Substitutions in a nanobody against a MoaD family protein

The target, a MoaD family protein from Methanosarcinales: MVIVKFFSTLRNITEVREAIIEQEGSVYDILNALLSNYGDLKEAIFDEKGDIYINILLNGRNIEYLNGPATMVSQHDTLYLFPPIAGG

The starting nanobody, which served as the first lead: QVQLQESGGGLVQAGGSLRLSCAASGSVDSILLAGWYRQAPGKLRELVAAIDDDDDTNYADSVKGRFTISRDNAKNTVYLQMNSLKAEDTAVYYCNAIVEYSDPLGIYWGQGTQVTVSS

Predicted starting complex, target first:
Amino acid sequence: MVIVKFFSTLRNITEVREAIIEQEGSVYDILNALLSNYGDLKEAIFDEKGDIYINILLNGRNIEYLNGPATMVSQHDTLYLFPPIAGG
Amino acid sequence: QVQLQESGGGLVQAGGSLRLSCAASGSVDSILLAGWYRQAPGKLRELVAAIDDDDDTNYADSVKGRFTISRDNAKNTVYLQMNSLKAEDTAVYYCNAIVEYSDPLGIYWGQGTQVTVSS
């Protein structure tokens, strides 16, 4: 199973700190599976073109430094979902 | 602004222990996710351990059972207890944190602390 953790405004939308997704696949596949139970996340995660605009970390690594939304996620992995992040 | 300062690195013999500290200073309401990363010469920076605001932890397979990440909220400090050290643990260790300060989230890195394990 894949653990998905929600932070900040995303947590406010889901009203839970985490969800479990019982499938493997790309980050994109996991996010789409998530929408089955958390449909209100759709506009918080995807822009009008269907592109992801939030920050997503796989086991602590930003997926931008992996394969982006095509990064493969396995059982026992944790995805961390944050709204857009500003650095100081 | 937030600054992260690592400490506790040094030279240690194989089989020994070190404890790294990462102190967060500045405008910090909460640390949502903190982690330790390491980079050896000629290698990519890799995640070692992470701890979130529920105290749930994630460890690289190579350190599981030997390293323990923890935090002290009163001190805004994250620790990495490193036991049974091996030569392959030699690297610069960096602290990373995602921090909430009333407004947009911020992500910060420390400057790094060297850990050298002699055989």
């Amino acid at each position: 199973m894949v653990i998905v953790k929600f932070f900040s405004t995303l947590r406010n939308i889901t009203e839970v700190r985490e969800a479990i997704i019982e499938q493997e696949g790309s980050v994109y596949d996991i996010l789409n599976a998530l929408l089955s139970n958390y449909g209100d996340l759709k506009e918080a995660i995807f822009d009008e073109k269907g592109d992801i605009y939030i920050n997503i970390l796989l086991n602590g690594r930003n997926i931008e430094y992996l394969n982006g939304p095509a990064t493969m996620v396995s059982q026992h992995d944790t995805l961390y979902l944050f709204p857009p992040i500003a650095g100081g | 602004q937030v600054q992260l300062q690592e400490s506790g690195g040094g030279l240690v013999q194989a089989g020994g222990s070190l404890r790294l500290s990462c102190a967060a200073s500045g405008s910090v309401d909460s640390i949502l996710l903190a982690g330790w990363y390491r980079q050896a010469p000629g290698k990519l920076r890799e995640l070692v351990a992470a701890i979130d605001d529920d105290d749930d932890t994630n460890y690289a397979d190579s350190v599981k059972g030997r390293f323990t990440i923890s935090r002290d909220n009163a001190k805004n400090t994250v620790y990495l207890q490193m036991n049974s050290l091996k030569a392959e643990d030699t690297a610069v260790y960096y602290c990373n944190a995602i921090v909430e300060y009333s407004d947009p989230l911020g992500i910060y890195w420390g400057q790094g602390t060297q850990v050298t394990v002699s055989s």

The site on the target comprised strand residues including K5, F7, Y80 and F82, the nearby R11 and R17, a loop around G60, and the tail ending in I85, A86, G87 and G88. Residues are numbered sequentially along each chain, without antibody numbering, and every substitution is in the nanobody. All structures and binding effects here are computed estimates that experiments would have to confirm.

1. D56->Q changed a CDR2 aspartate that formed a salt bridge with target K5 but lay near the like-charged target E18. It was predicted to improve binding and became the current lead. Glutamine hydrogen-bonded to target K5 and T78, probably keeping a polar link while relieving the repulsion.

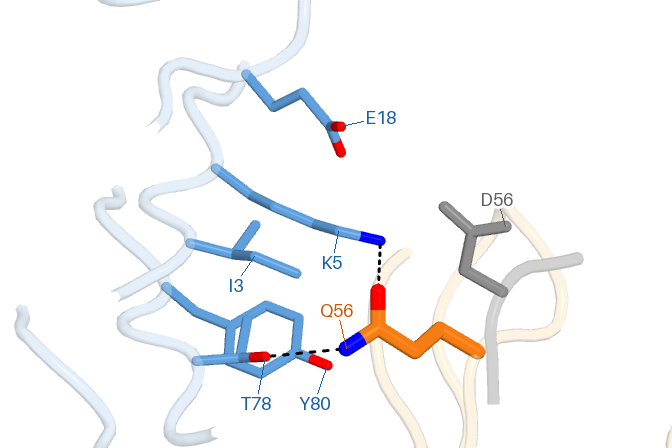
D56->Q near target K5, E18 and T78, with the old side chain gray, the new one orange and target residues blue. These views use one predicted model apiece and draw its polar contacts as dashes; the discussion ignores those that don't recur across predictions.

2. P104->F/I107->Q replaced CDR3 residues resting against target A86 and I85, respectively. Predicted binding improved, and both were carried forward. F104 found no stable partner and Q107 only grazed the target's tail, although nanobody D52 gained contact with target K5. These contacts do not readily explain the gain.

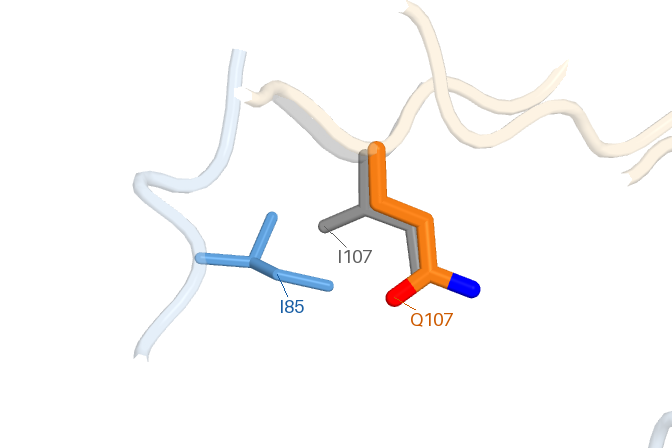
I107->Q beside target I85.

3. L33->S/G106->R altered a CDR1 leucine lying against target Y80 and F82, and a CDR3 glycine that skimmed the tail. The pair was predicted to impair binding severely. Both new residues made only glancing contacts. Losing the leucine's cover over two aromatic rings is a plausible cause, though the arginine may have contributed.

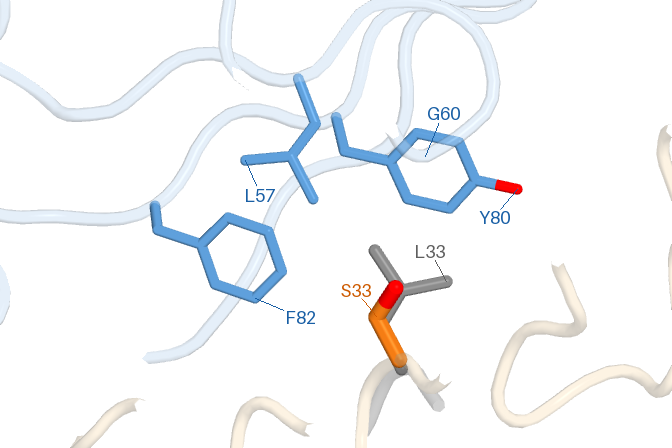
L33->S near target L57, G60, Y80 and F82.

4. Q56->D exchanged the hydrogen bonds to target K5 and T78 for the original aspartate. Predicted binding weakened, so glutamine stayed. The salt bridge to K5 returned, but so did the charge beside target E18, and nanobody D52 lost target Y80. Here a neutral side chain seemed better suited to sitting between opposite charges.

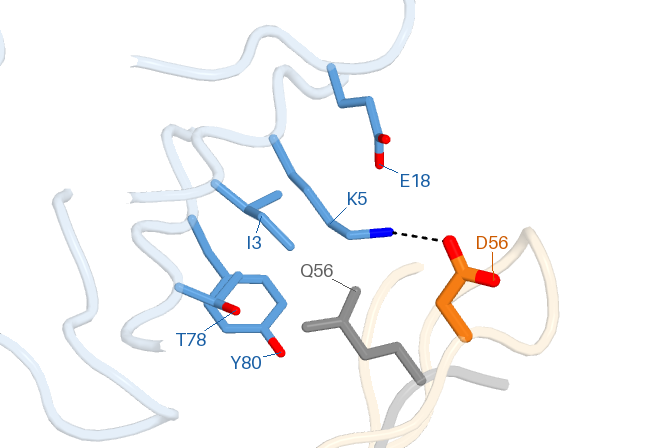
Q56->D near target K5, E18 and T78.

5. L105->F/Y108->R changed two CDR3 residues. L105 nestled among target S8, F82, P83 and I85, with a backbone hydrogen bond to A86, while Y108 lay against target G88. The candidate was predicted to impair binding sharply. F105 kept the side-chain contacts but lost the backbone bond, and R108 hardly reached G88. Either change may have loosened the hold on the tail.

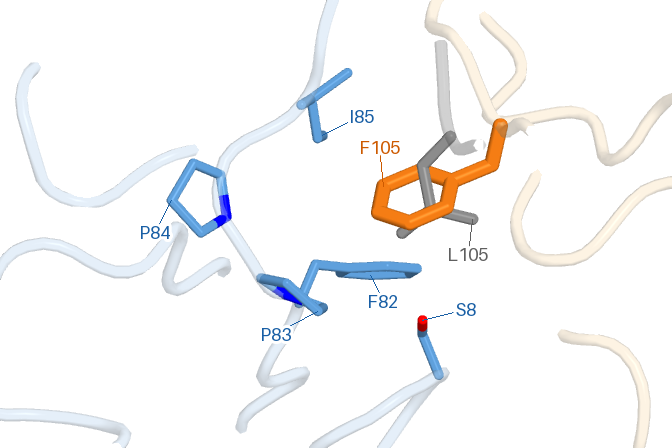
L105->F among target S8, F82, P83 and I85.

6. L33->F enlarged the residue covering target Y80 and F82. This was predicted to impair binding and was dropped. The ring additionally reached target L57 and G60, but hydrogen bonds from nanobody D52 to target Y80 and from nanobody Q56 to target T78 disappeared. The extra bulk may have cost its neighbours more than it added.

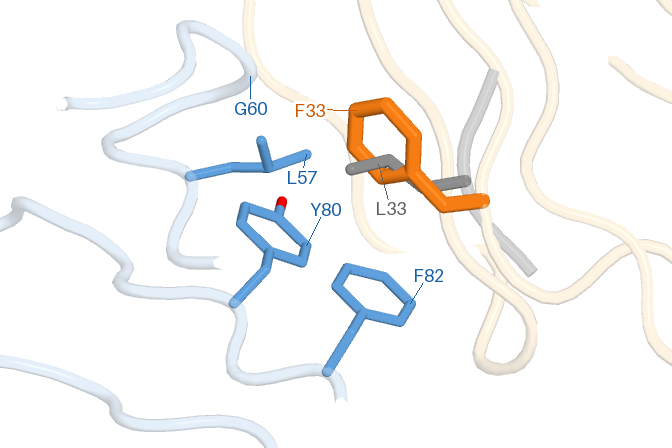
L33->F near target L57, G60, Y80 and F82.

7. L32->D/G106->Y replaced a CDR1 leucine touching target F7 and F82, and the glycine skimming target I85 and A86. Together they were predicted to improve binding, giving a new lead. D32 kept both aromatic contacts, Y106 lay along target A86, G87 and G88, and nanobody N58 gained a hydrogen bond to target Y80. A flat ring suits exposed glycine backbone, which may explain the gain, although neither substitution was tested alone.

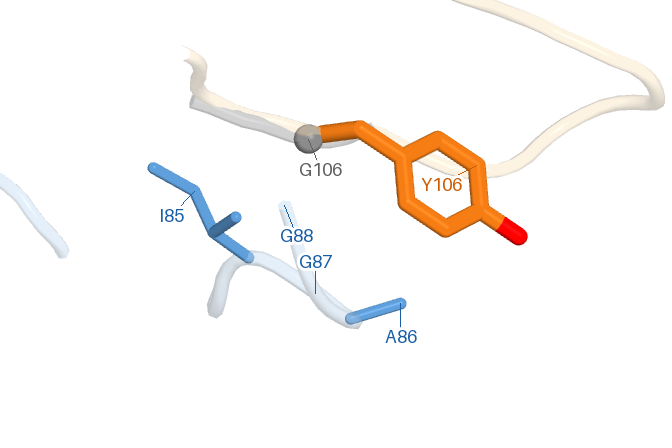
G106->Y along target I85, A86, G87 and G88.

8. Q107->Y changed a residue that by now leaned on target I85 and shared a backbone hydrogen bond with G87. Predicted binding declined, and glutamine was retained. Tyrosine preserved both interactions, while nanobody L47 lost target N59 and nanobody I98 gained target L57. The contacts offer no clear reason for the decline.

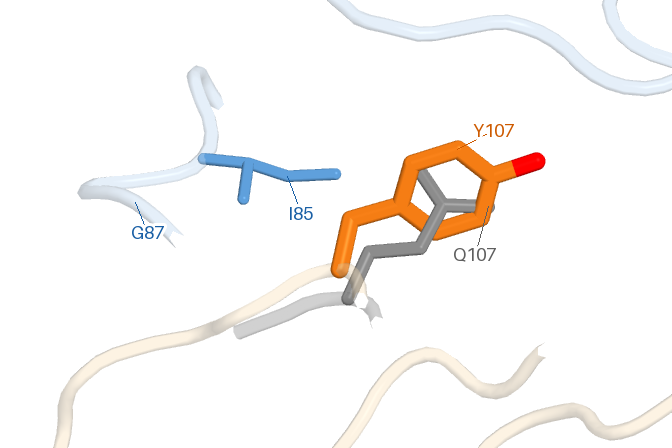
Q107->Y beside target I85 and G87.

9. D52->K/Y108->A reversed a CDR2 charge that paired with target K5 and hydrogen-bonded to target Y80, and removed the ring on target G88. The pair was predicted to impair binding greatly, and no reliable bound arrangement emerged. Repulsion between the two lysines is a reasonable guess, but the missing tyrosine could also have mattered.

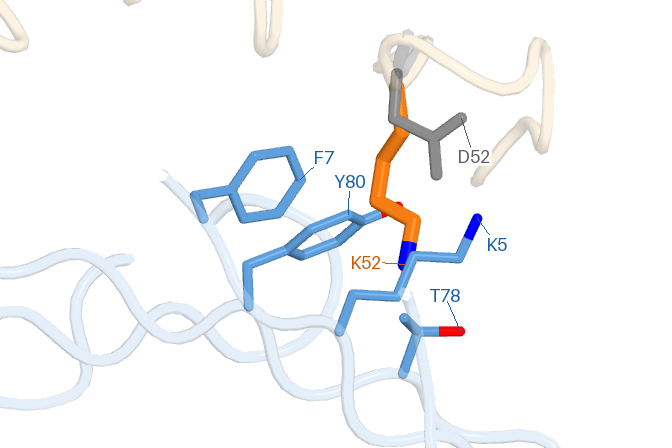
D52->K, laid onto the earlier design's pose, near target K5, F7, T78 and Y80.

10. D32->M/N58->S/F104->V altered residues that touched target F7 and F82, target N59 and Y80, and target A86, respectively. Predicted binding fell steeply. M32 retained only F7, the shorter S58 and V104 scarcely reached their partners, and both N58's and D52's hydrogen bonds to target Y80 were gone. Several small losses probably added up.

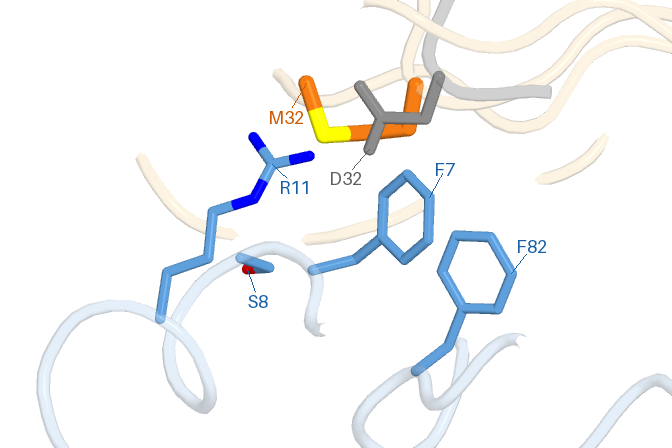
D32->M near target F7, S8, R11 and F82.

11. L33->F/D103->G revisited the leucine on target Y80 and F82 and removed a CDR3 side chain with no lasting target contact. Predicted binding was essentially unchanged, so the current lead stood. F33 again added target L57 and G60 while nanobody D52 lost its bond to Y80, and G103 just brushed target S8. Gains and losses may have cancelled.

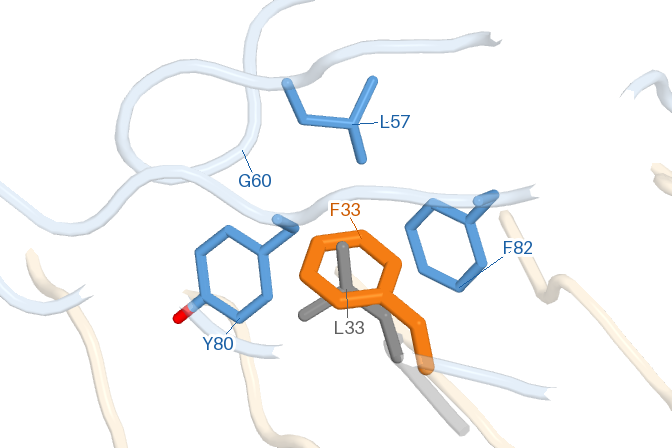
L33->F beside target L57, G60, Y80 and F82.

12. D32->N/Y108->L neutralized the aspartate on target F7 and F82 and replaced the tyrosine on target G88. This candidate was predicted to impair binding. N32 kept its contacts, but L108 had no steady partner, and nanobody N58 and F104 lost target Y80 and A86, respectively. The pattern points tentatively to the loss of the tyrosine.

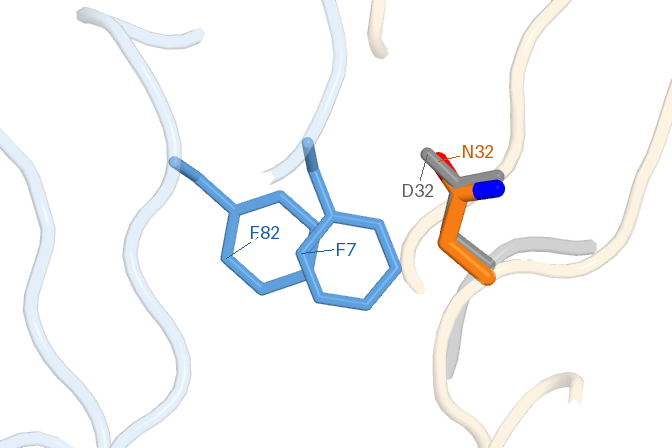
D32->N beside target F7 and F82.

13. V28->I/L33->F/Q56->D combined a change at a CDR1 valine lacking stable target contact with changes to the leucine on target Y80 and F82 and the glutamine bonded to target K5 and T78. The trio was predicted to improve binding and became the current lead. I28 stayed off the target, F33 added target L57, D56 lay against K5 in a salt bridge, and nanobody D52 gained target F7. L33->F and Q56->D had each been unfavourable alone, so their effects appear to depend on context. I28 might have influenced the loop's shape, but the contacts do not settle this.

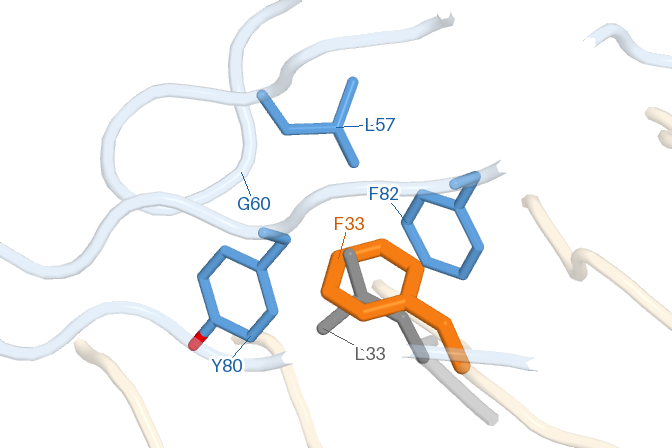
L33->F with target L57, G60, Y80 and F82.

14. D56->A/F104->Y/Y106->I removed a salt bridge to target K5 and changed the rings on target A86 and G87. A large loss of binding was predicted. A56 barely reached K5, Y104 had no stable contact, I106 kept only A86, and nanobody Q107 lost its backbone bond to G87. Weakening two regions at once probably accounted for the loss.

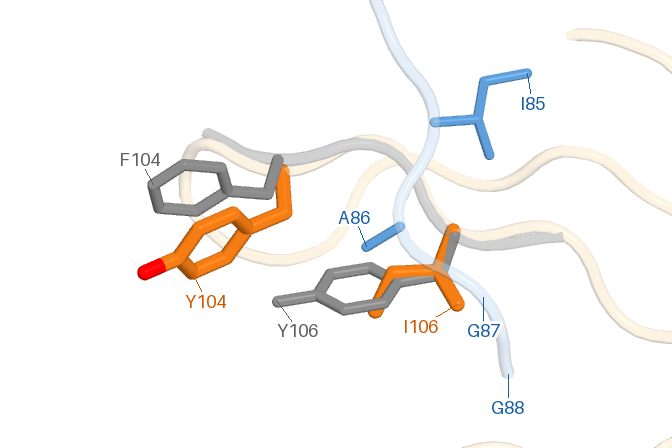
Y106->I and F104->Y near target I85, A86, G87 and G88.

15. N58->G/Y108->G stripped away side chains that hydrogen-bonded to target N59 and covered target G88. This was predicted to impair binding markedly. Neither glycine held on to the target, and nanobody D54 lost its salt bridge with target R17. Added backbone flexibility may have compounded the missing contacts.

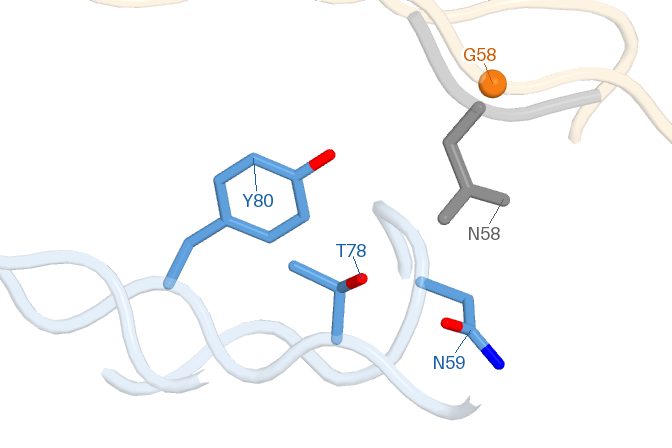
N58->G near target N59, T78 and Y80.

16. D53->N/Y108->S changed a CDR2 aspartate that bridged target R11 and R17, along with the tyrosine on target G88. Predicted binding worsened. N53 hydrogen-bonded to R11 and touched target F7, while S108 lost contact and nanobody Q107's bond to target G87 vanished. Nanobody D54 formed new salt bridges with target K5 and R11, perhaps partly covering for the lost charge.

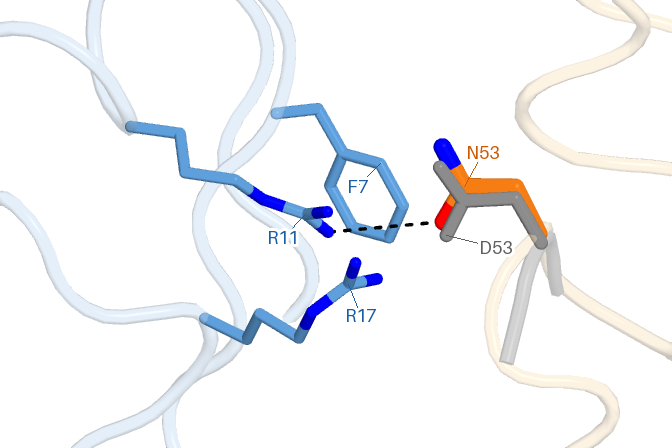
D53->N near target F7, R11 and R17.

17. D56->Y/I98->A/E100->D replaced the aspartate paired with target K5 and two CDR3 residues, one against target F82 and one grazing target S8. The combination was predicted to impair binding heavily. Y56 touched target I3 and K5 and hydrogen-bonded to T78, A98 still met F82, and D100 lost contact. The new contacts apparently could not offset a lost salt bridge, a smaller side chain on F82 and the loss of nanobody Q107's bond to target G87.

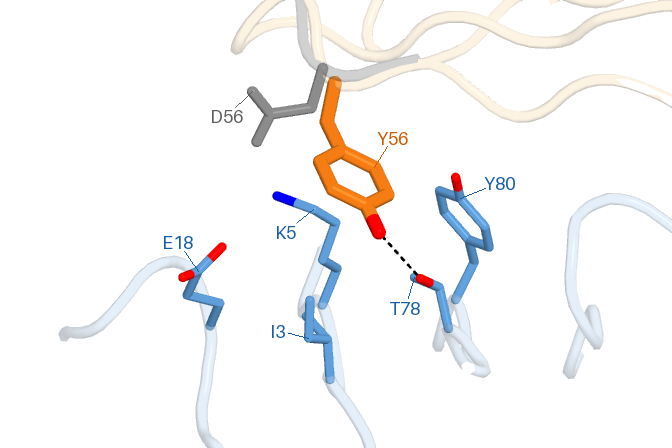
D56->Y among target I3, K5, E18, T78 and Y80.

18. D53->Y/L105->H/Y108->S altered the aspartate bridging target R11 and R17, the leucine among target S8, F82, P83 and I85, and the tyrosine on target G88. Predicted binding dropped substantially. Y53 touched target F7 and R17 without salt bridges, H105 kept its backbone bond to target A86 but lost P83 and I85, and S108 made no steady contact. Both charge pairing and nonpolar fit likely suffered.

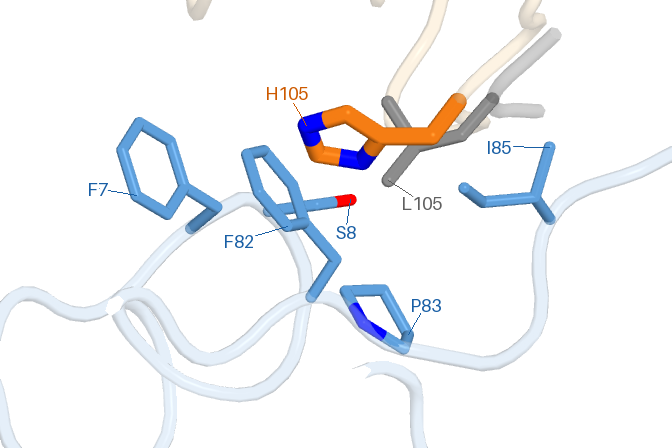
L105->H among target F7, S8, F82, P83 and I85.

The best design overall was candidate 13: QVQLQESGGGLVQAGGSLRLSCAASGSIDSIDFAGWYRQAPGKLRELVAAIDDDDDTNYADSVKGRFTISRDNAKNTVYLQMNSLKAEDTAVYYCNAIVEYSDFLYQYWGQGTQVTVSS

It carried V28->I/L32->D/L33->F/P104->F/G106->Y/I107->Q, with position 56 back at aspartate. It was predicted to bind far better than the starting nanobody, with a confidently modelled interface.

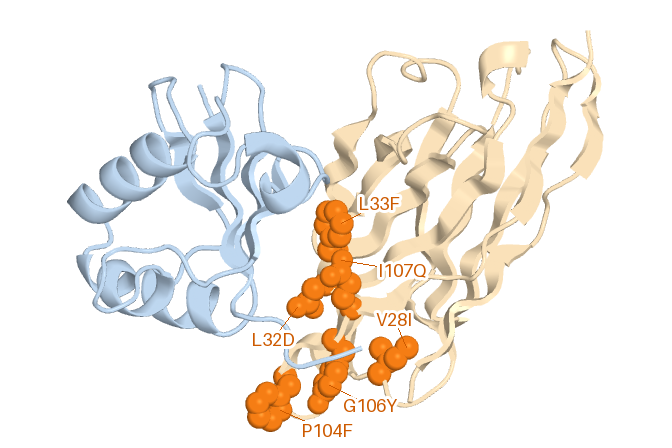
The final complex, with the target pale blue, the nanobody pale orange and side chains that differ from the start as orange spheres.

For this target, the predictions favored acidic residues at nanobody positions 52, 53 and 54 facing target K5, R11 and R17, with asparagine at 58 beside target N59. Position 56 suited glutamine or aspartate, depending on the rest of the design. The target's Y80 and F82 patch favored nonpolar cover from leucine or, in some settings, phenylalanine at 33, supported by I98 and L105. Along the target's tail, the best design combined aromatic residues at 104, 106 and 108 with backbone hydrogen bonds from L105 to target A86 and Q107 to target G87.

The predictions argued against lysine at 52, serine at 33, tyrosine at 107, shortening 58, and replacing L105 or Y108. Every candidate lacking Y108 fared worse, but, like most of these warnings, that rests on substitutions made in combination.